Mutations in a minibinder against a DUF2399 protein

The target is a DUF2399 domain-containing protein from Micromonospora sp. KC723.

Target sequence: MKHALTLREIRRLAPLRLAPQTVHVCENPRVLEAAADVGAAAAIVCTMGNPTTVTLALLDAVMESPDVRLLYHGDFDWPGIAIADRIMRRYHAQPWQFMAADYRWAVAQATERGTPQQPLTGRASETPWDPALSSAMAETATAIHEEAVIGRLLDDLRRRR

Starting binder: MISAFLLIRPLLDEPEDEEDEGRIRRVRLADGSYLYAVVFRKGGHRFQLEVYSDEPLTLAELRRFIR

In silico complex, binder last:
Amino acid sequence: MKHALTLREIRRLAPLRLAPQTVHVCENPRVLEAAADVGAAAAIVCTMGNPTTVTLALLDAVMESPDVRLLYHGDFDWPGIAIADRIMRRYHAQPWQFMAADYRWAVAQATERGTPQQPLTGRASETPWDPALSSAMAETATAIHEEAVIGRLLDDLRRRR
Amino acid sequence: MISAFLLIRPLLDEPEDEEDEGRIRRVRLADGSYLYAVVFRKGGHRFQLEVYSDEPLTLAELRRFIR
């Protein structure tokens, strides 16, 4: 016979446990705010620009749930690539609009709109999930931060009909 | 279908009420929608799980996000 669980009983029975679902990981709280405004229908973890140690603690807690899958988006700059590689290796996360084609699209959008582009600096890192991404970034030498692509991220977060 | 989504984020400032840790709270928002929030800890850090919904959720509907 099943018994009704209260929300207090959920905490007593186990630490945080998510139902099976895909969780989208982002860094910038503006993605979170935009998703709330449009009534997103997806699960989101926002790291809020916290240090990597805090981010890993958060994702460790999320991944204690055995049937959660992570989709990860980060900044298109070399520090962001390094963080993304670490997260993808640790959790077997998949890229969320974080491929060479996505980068090239974002650069084209910035150029078309006349948006000031940030130079890409620092030591190049490999992108094992898509080797073309590292090459495209090195050739173009433009950094693209999460804010520049919020609209495209939101398209994936909207409820499908 | 219920229009609802799950968000999880770090807490930058400490929560004001430690007794809310692990307890899900329902908040009615200014636009008439609902927020279900619970604080949890991992690795010495505090985080908040949030479920935003246009309508009140039953326990069965909440279990779509948390178990």
């Amino acid at each position: 016979m099943k018994h009704a669980l209260t929300l207090r009983e959920i905490r007593r029975l186990a630490p945080l446990r998510l139902a099976p679902q895909t969780v989208h990981v982002c860094e910038n709280p503006r993605v979170l705010e935009a998703a709330a405004d449009v009534g997103a229908a997806a699960a989101i973890v926002c790291t809020m620009g916290n240090p990597t140690t805090v981010t890993l603690a958060l994702l460790d807690a999320v991944m204690e749930s055995p049937d959660v899958r992570l989709l990860y988006h980060g900044d298109f700059d070399w520090p962001g690539i390094a963080i993304a590689d670490r997260i993808m290796r640790r959790y077997h996360a998949q890229p969320w609009q974080f491929m060479a084609a996505d980068y090239r699209w974002a650069v084209a959008q910035a150029t078309e709109r006349g948006t000031p582009q940030q130079p890409l600096t620092g030591r190049a890192s490999e992108t094992p999930w898509d080797p073309a991404l590292s090459s495209a970034m090195a050739e173009t030498a433009t950094a693209i931060h999460e804010e520049a692509v919020i609209g495209r991220l939101l398209d994936d977060l909207r409820r499908r009909r | 279908m219920i229009s609802a989504f799950l968000l999880i984020r770090p807490l930058l400032d400490e929560p004001e009420d430690e007794e809310d840790e692990g307890r899900i709270r329902r908040v009615r928002l200014a636009d008439g929608s609902y927020l279900y929030a619970v604080v949890f800890r991992k690795g010495g850090h505090r985080f908040q799980l949030e479920v935003y919904s246009d309508e009140p959720l039953t326990l069965a509907e909440l279990r779509r996000f948390i178990r």

All structures and outcomes here are computed predictions, none confirmed by experiment.

The first variant is Leu6Tyr/Arg64Gln. Leu6, in the binder's first strand, rests against target Ala43 and shares a backbone hydrogen bond with Ile44; the binder's helical Arg64 grazes target Ala19 and Gln21. The predicted loss is large, so the starting design remains the current lead. No reliable binding geometry emerges. Tyrosine may be too bulky, but the two mutations cannot be separated.

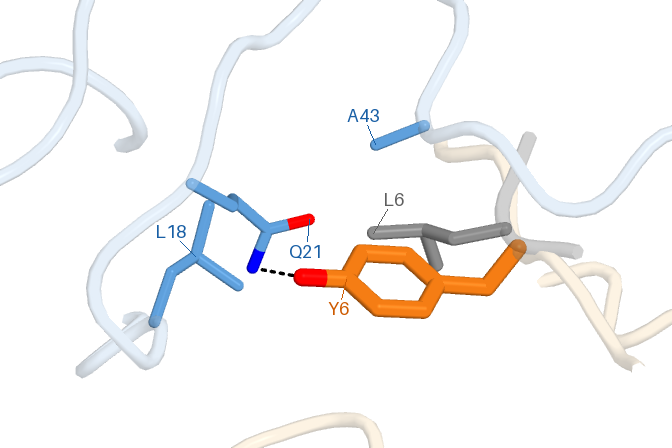
Leu6Tyr near target Leu18, Gln21 and Ala43, with the old side chain gray, the new one orange and target residues blue. The close-ups each come from a single predicted structure, whose polar contacts are dashed; the text follows the consensus of the predictions, so the two can differ.

Phe5Met/Phe40Tyr/His45Tyr alters three binder strands, where Phe5 touches target Ala36, Ala40 and Ala41, Phe40 meets target Leu16 and Ala61, and His45 meets target Val54. It is expected to reduce affinity. All three replacements make contact, and Tyr45 hydrogen-bonds to target Thr53. However, binder Pro10 leaves target Thr47 and Asn50, and binder Phe47 leaves target Val54, which may outweigh the additions.

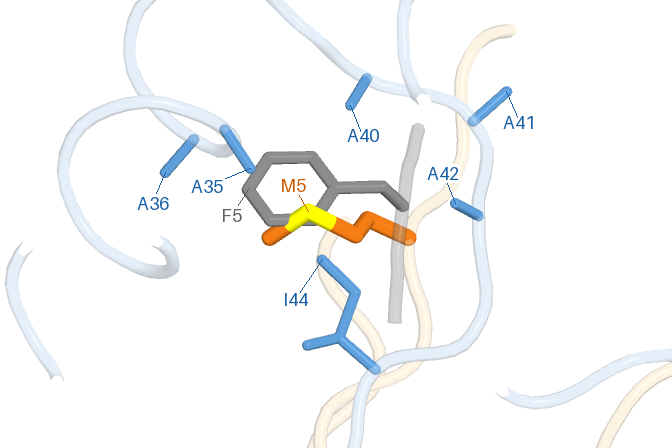
Phe5Met beside target Ala35, Ala36, Ala40 and Ile44.

Phe65Gln changes a helix residue whose backbone hydrogen-bonds to target Ala19 and Gln21. Binding becomes far less likely by the model, which cannot place the binder confidently. Glutamine could make the same backbone bonds, so these contacts do not explain the loss.

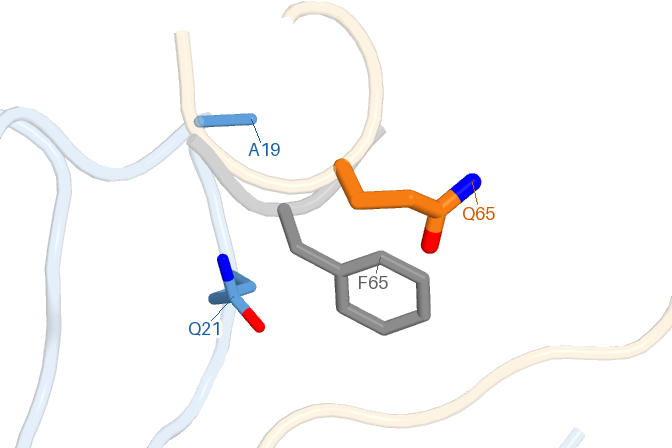
Phe65Gln with target Ala19 and Gln21.

Phe5Met/Phe40Asp/Phe47Lys revisits two binder phenylalanines and adds a third, in strand four, that covers target Val54, Ala57 and Leu58. A large predicted loss follows, with no dependable complex. Placing charges against a nonpolar surface is a plausible cause.

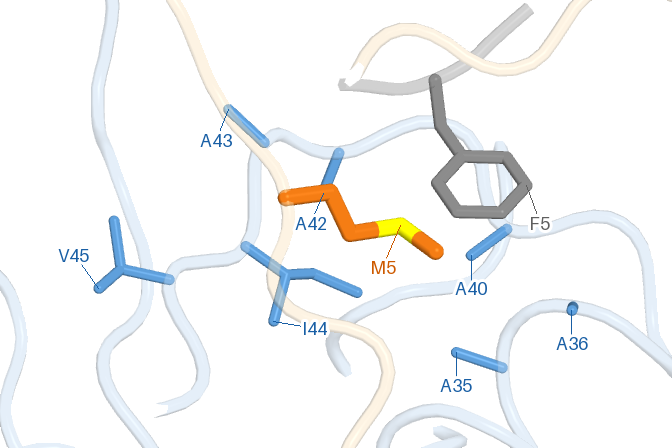
Phe5Met overlaid on the earlier pose, near target Ala35, Ala36 and Ala40.

Leu6Lys alone replaces the leucine lying against target Ala43. It is expected to reduce affinity sharply, and the binder's position becomes uncertain. A charged side chain probably suits this nonpolar site poorly.

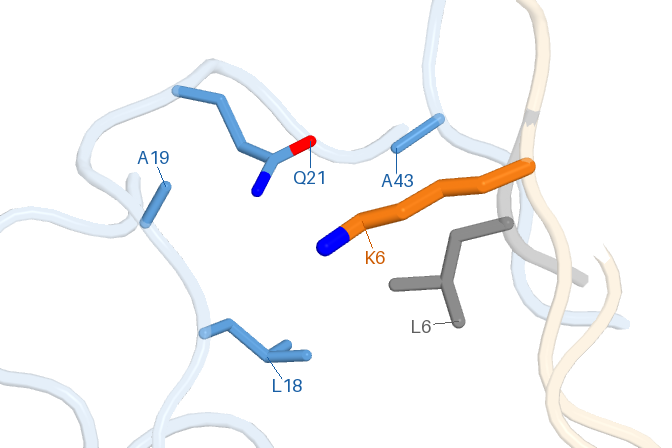
Leu6Lys near target Leu18, Ala19 and Ala43.

In Leu49His/Arg63Glu, the original fourth-strand leucine contacts target Leu16, while the helical arginine brushes target Ala19. By the model, this variant is much less likely to bind and has no settled placement. Polar histidine may spoil the leucine pairing, though its effect is not isolated.

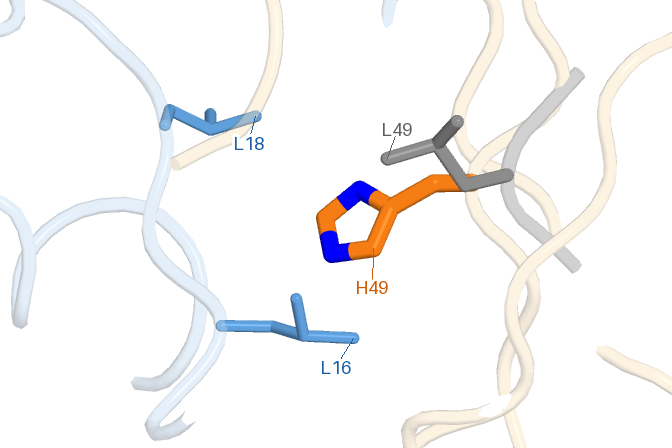
Leu49His beside target Leu16 and Leu18.

Arg26Glu reverses the charge of a second-strand residue with no lasting target contact. This brings a predicted gain and becomes the current lead. Glu26 forms a salt bridge and a backbone hydrogen bond with target Arg8 and touches Ile10, while binder Gly22 and Ile24 gain backbone bonds to target Leu13 and Arg11. Charge attraction probably helps the two strands pair.

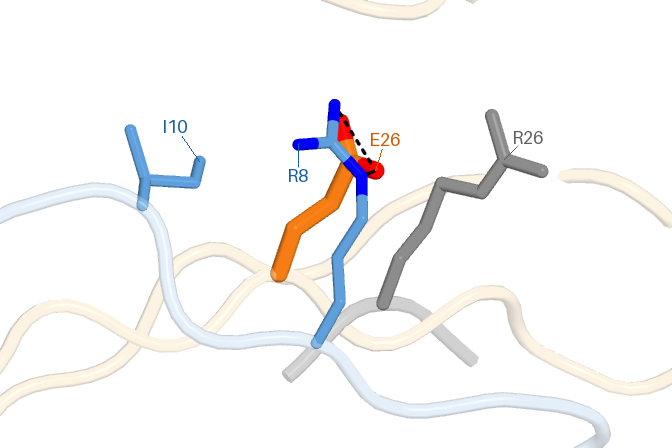
Arg26Glu with target Arg8 and Ile10.

Ser3Asp/Asp54Glu changes two binder loops: the serine skims target Arg159, and the aspartate has no steady partner. Predicted affinity is essentially unchanged, and neither mutation is kept. Neither new residue engages the target consistently, which may be why.

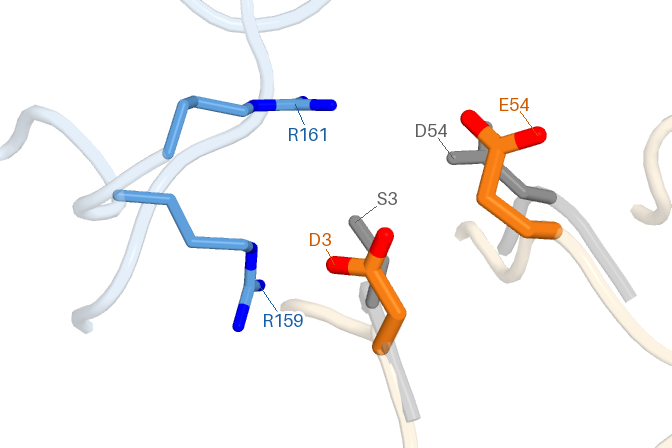
Ser3Asp/Asp54Glu with target Arg159 and Arg161.

Leu59Glu alters a helix residue only lightly touching target Ile10 and Arg11. The model predicts a large loss and finds no convincing complex. Such faint contacts explain little; the leucine may instead support the binder's own fold.

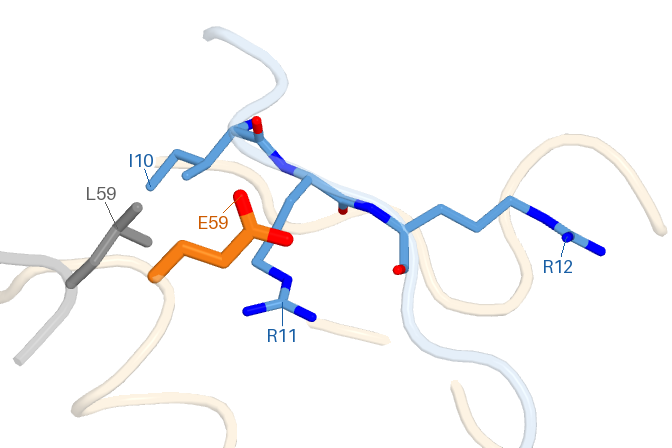
Leu59Glu overlaid on the earlier pose, near target Ile10, Arg11 and Arg12.

Ser3Asp/Arg9Tyr combines the mutation near target Arg159 with one at a first-strand arginine lying against target Met48. The pair is expected to enhance affinity and joins the current lead. Asp3 now forms a salt bridge with target Arg159, and Tyr9 spans target Leu32 and Met48. Ser3Asp's earlier neutral showing hints that the ring's nonpolar contact matters more, but neither mutation is tested alone.

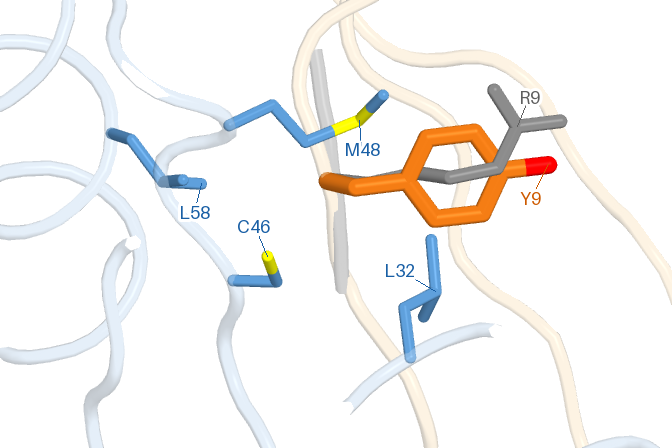
Arg9Tyr among target Leu32, Cys46, Met48 and Leu58.

Ile24Val shortens a second-strand residue that bonds to the backbone of target Ile10 and Arg11 and leans on Arg11 and Leu13. The outcome is a predicted loss. Valine touches target Ile10 but loses the backbone bond to it and the Leu13 contact, while binder Tyr9 leaves target Leu32. In this background, the smaller side chain seems to loosen the strand pairing.

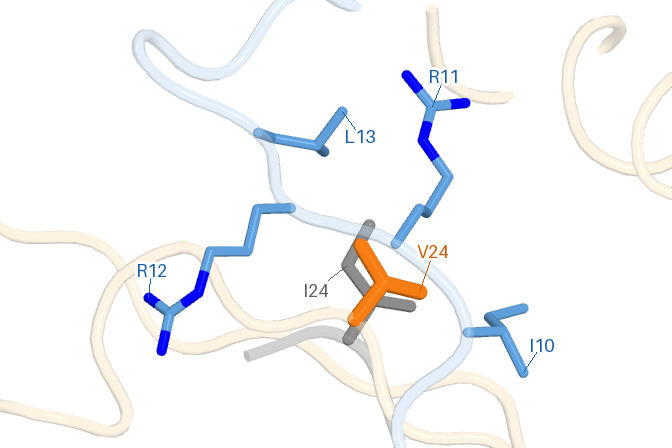
Ile24Val alongside target Ile10, Arg11 and Leu13.

His45Tyr, now alone, enlarges the fourth-strand residue touching target Val54. Binding is far less likely by the model, and no trustworthy arrangement appears. Tyrosine found contacts here in the earlier, also unfavorable, triple mutant, so the cause is unclear.

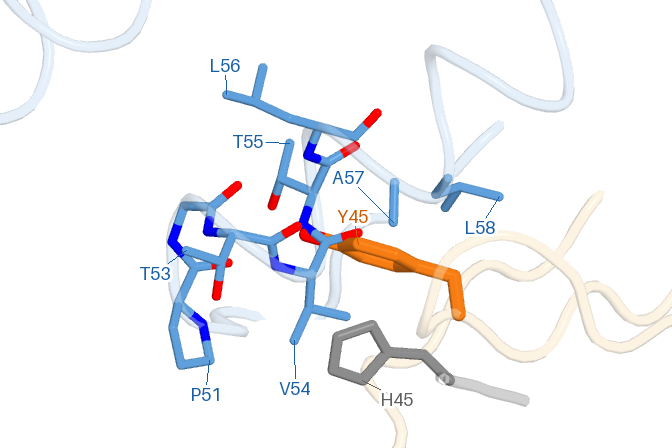
His45Tyr overlaid on the earlier pose, near target Thr53, Val54 and Ala57.

Val27Thr/Leu59Glu changes a second-strand valine that grazes target Thr6 and Leu7, along with the helical leucine near target Ile10 and Arg11. The predicted loss is large. Neither replacement holds a target contact, and binder Ile8, Glu26 and Phe65 each lose an interaction. Leu59Glu, already damaging alone, could account for this.

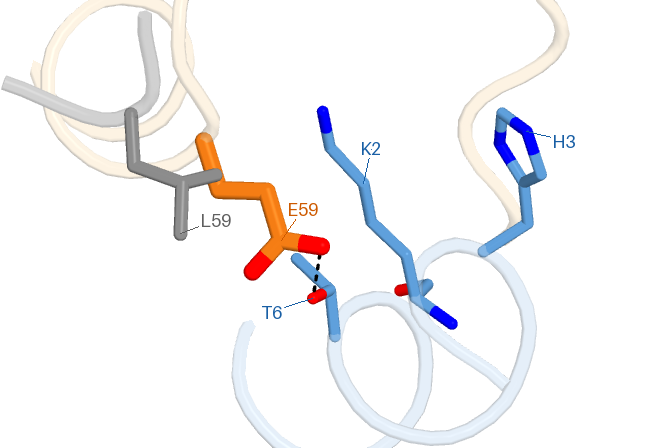
Leu59Glu with target Lys2, His3 and Thr6, the old binder overlaid on the new pose.

Arg23Lys/Asp54Glu/Leu59Glu alters the same leucine, the unengaged loop aspartate, and a second-strand arginine that forms a salt bridge with target Glu9 close to the like-charged Arg12. It is expected to reduce affinity greatly. The complex is poorly defined, and Leu59Glu is again the likeliest cause, since the other mutations preserve charge.

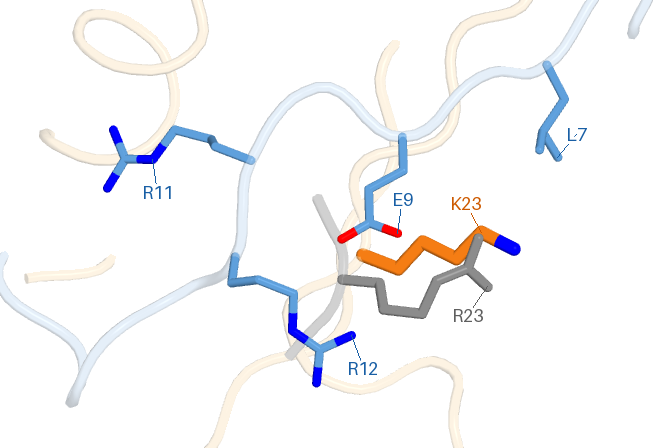
Arg23Lys overlaid on the earlier pose, near target Glu9 and Arg12.

Phe5Leu/Leu6Met/Ile24Val acts on the first two strands. In the current lead, Phe5 touches target Ala35, Gly39 and Ala40, Leu6 touches target Ala43, and Ile24 lies against target Arg11 and Leu13. The variant is more likely to bind, by the model, and all three mutations are carried forward. Leu5 fits against target Ala35, Ala36 and Ala40. Met6 reaches target Leu18 and, like binder Ala4, gains a backbone bond to target Ala42. Val24 this time keeps both backbone bonds and the target Leu13 contact. Since Ile24Val alone was unfavorable, longer pairing along the first strand probably drives the gain.

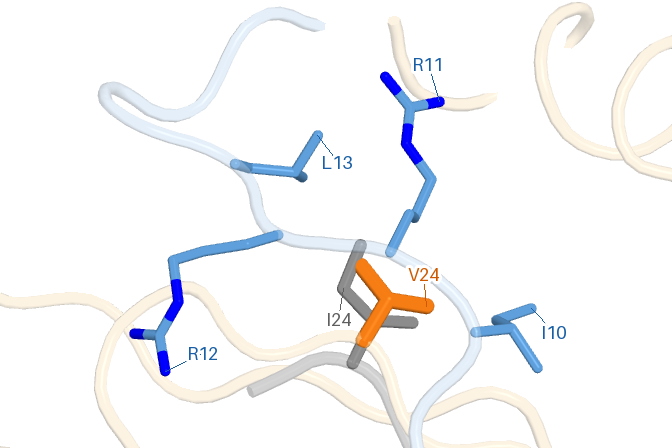
Ile24Val with target Ile10, Arg11, Arg12 and Leu13.

Glu26Asp/Leu59Phe shortens the glutamate paired with target Arg8 and enlarges the leucine skimming target Ile10 and Arg11. A predicted loss leaves the current lead in place. Phe59 reaches target Leu5, Glu9 and Leu13, but Asp26 disengages, and the preceding binder loop loses hydrogen bonds to target Arg12 and Leu13. Aspartate may be too short to sustain the salt bridge, although phenylalanine could also disturb the pairing.

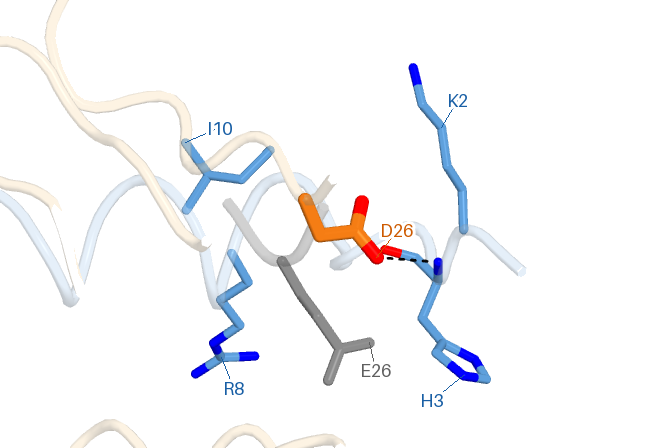
Glu26Asp with target Arg8 and Ile10.

The best design overall carries Ser3Asp/Phe5Leu/Leu6Met/Arg9Tyr/Ile24Val/Arg26Glu and shows a large predicted gain over the start, with a confidently modelled interface.

Final binder: MIDALMLIYPLLDEPEDEEDEGRVREVRLADGSYLYAVVFRKGGHRFQLEVYSDEPLTLAELRRFIR

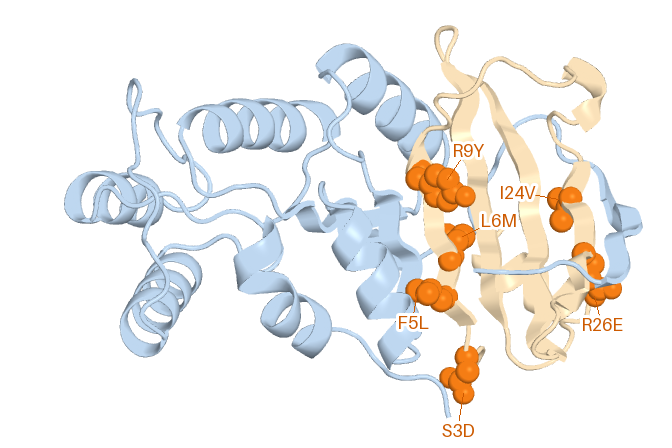
The final complex, with the target pale blue, the binder pale orange and side chains that differ from the start as orange spheres.

The predictions favor a binder that pairs backbones with two target segments. Its first strand follows target Ala42 to Cys46, with flexible nonpolar side chains at binder positions 5 and 6, followed by Leu7, Ile8, Tyr9 and Pro10. Its second strand follows target Leu5 to Arg11, with glutamate at binder position 26 facing target Arg8, the only gain traced to a single mutation. Binder Asp3 complements the target's C-terminal arginines, while binder Phe40 and Phe47 cover the nonpolar target surface around Leu58.

The predictions also favor keeping binder His45, Leu59 and Phe65, whose importance their contacts understate. They disfavor lysine at binder position 6, tyrosine at 45, glutamate at 59, glutamine at 65, and valine at 24 without the accompanying first-strand mutations. Charges at 40 and 47, tyrosine at 6, histidine at 49 and aspartate at 26 also look best avoided, though that evidence comes only from combined mutations.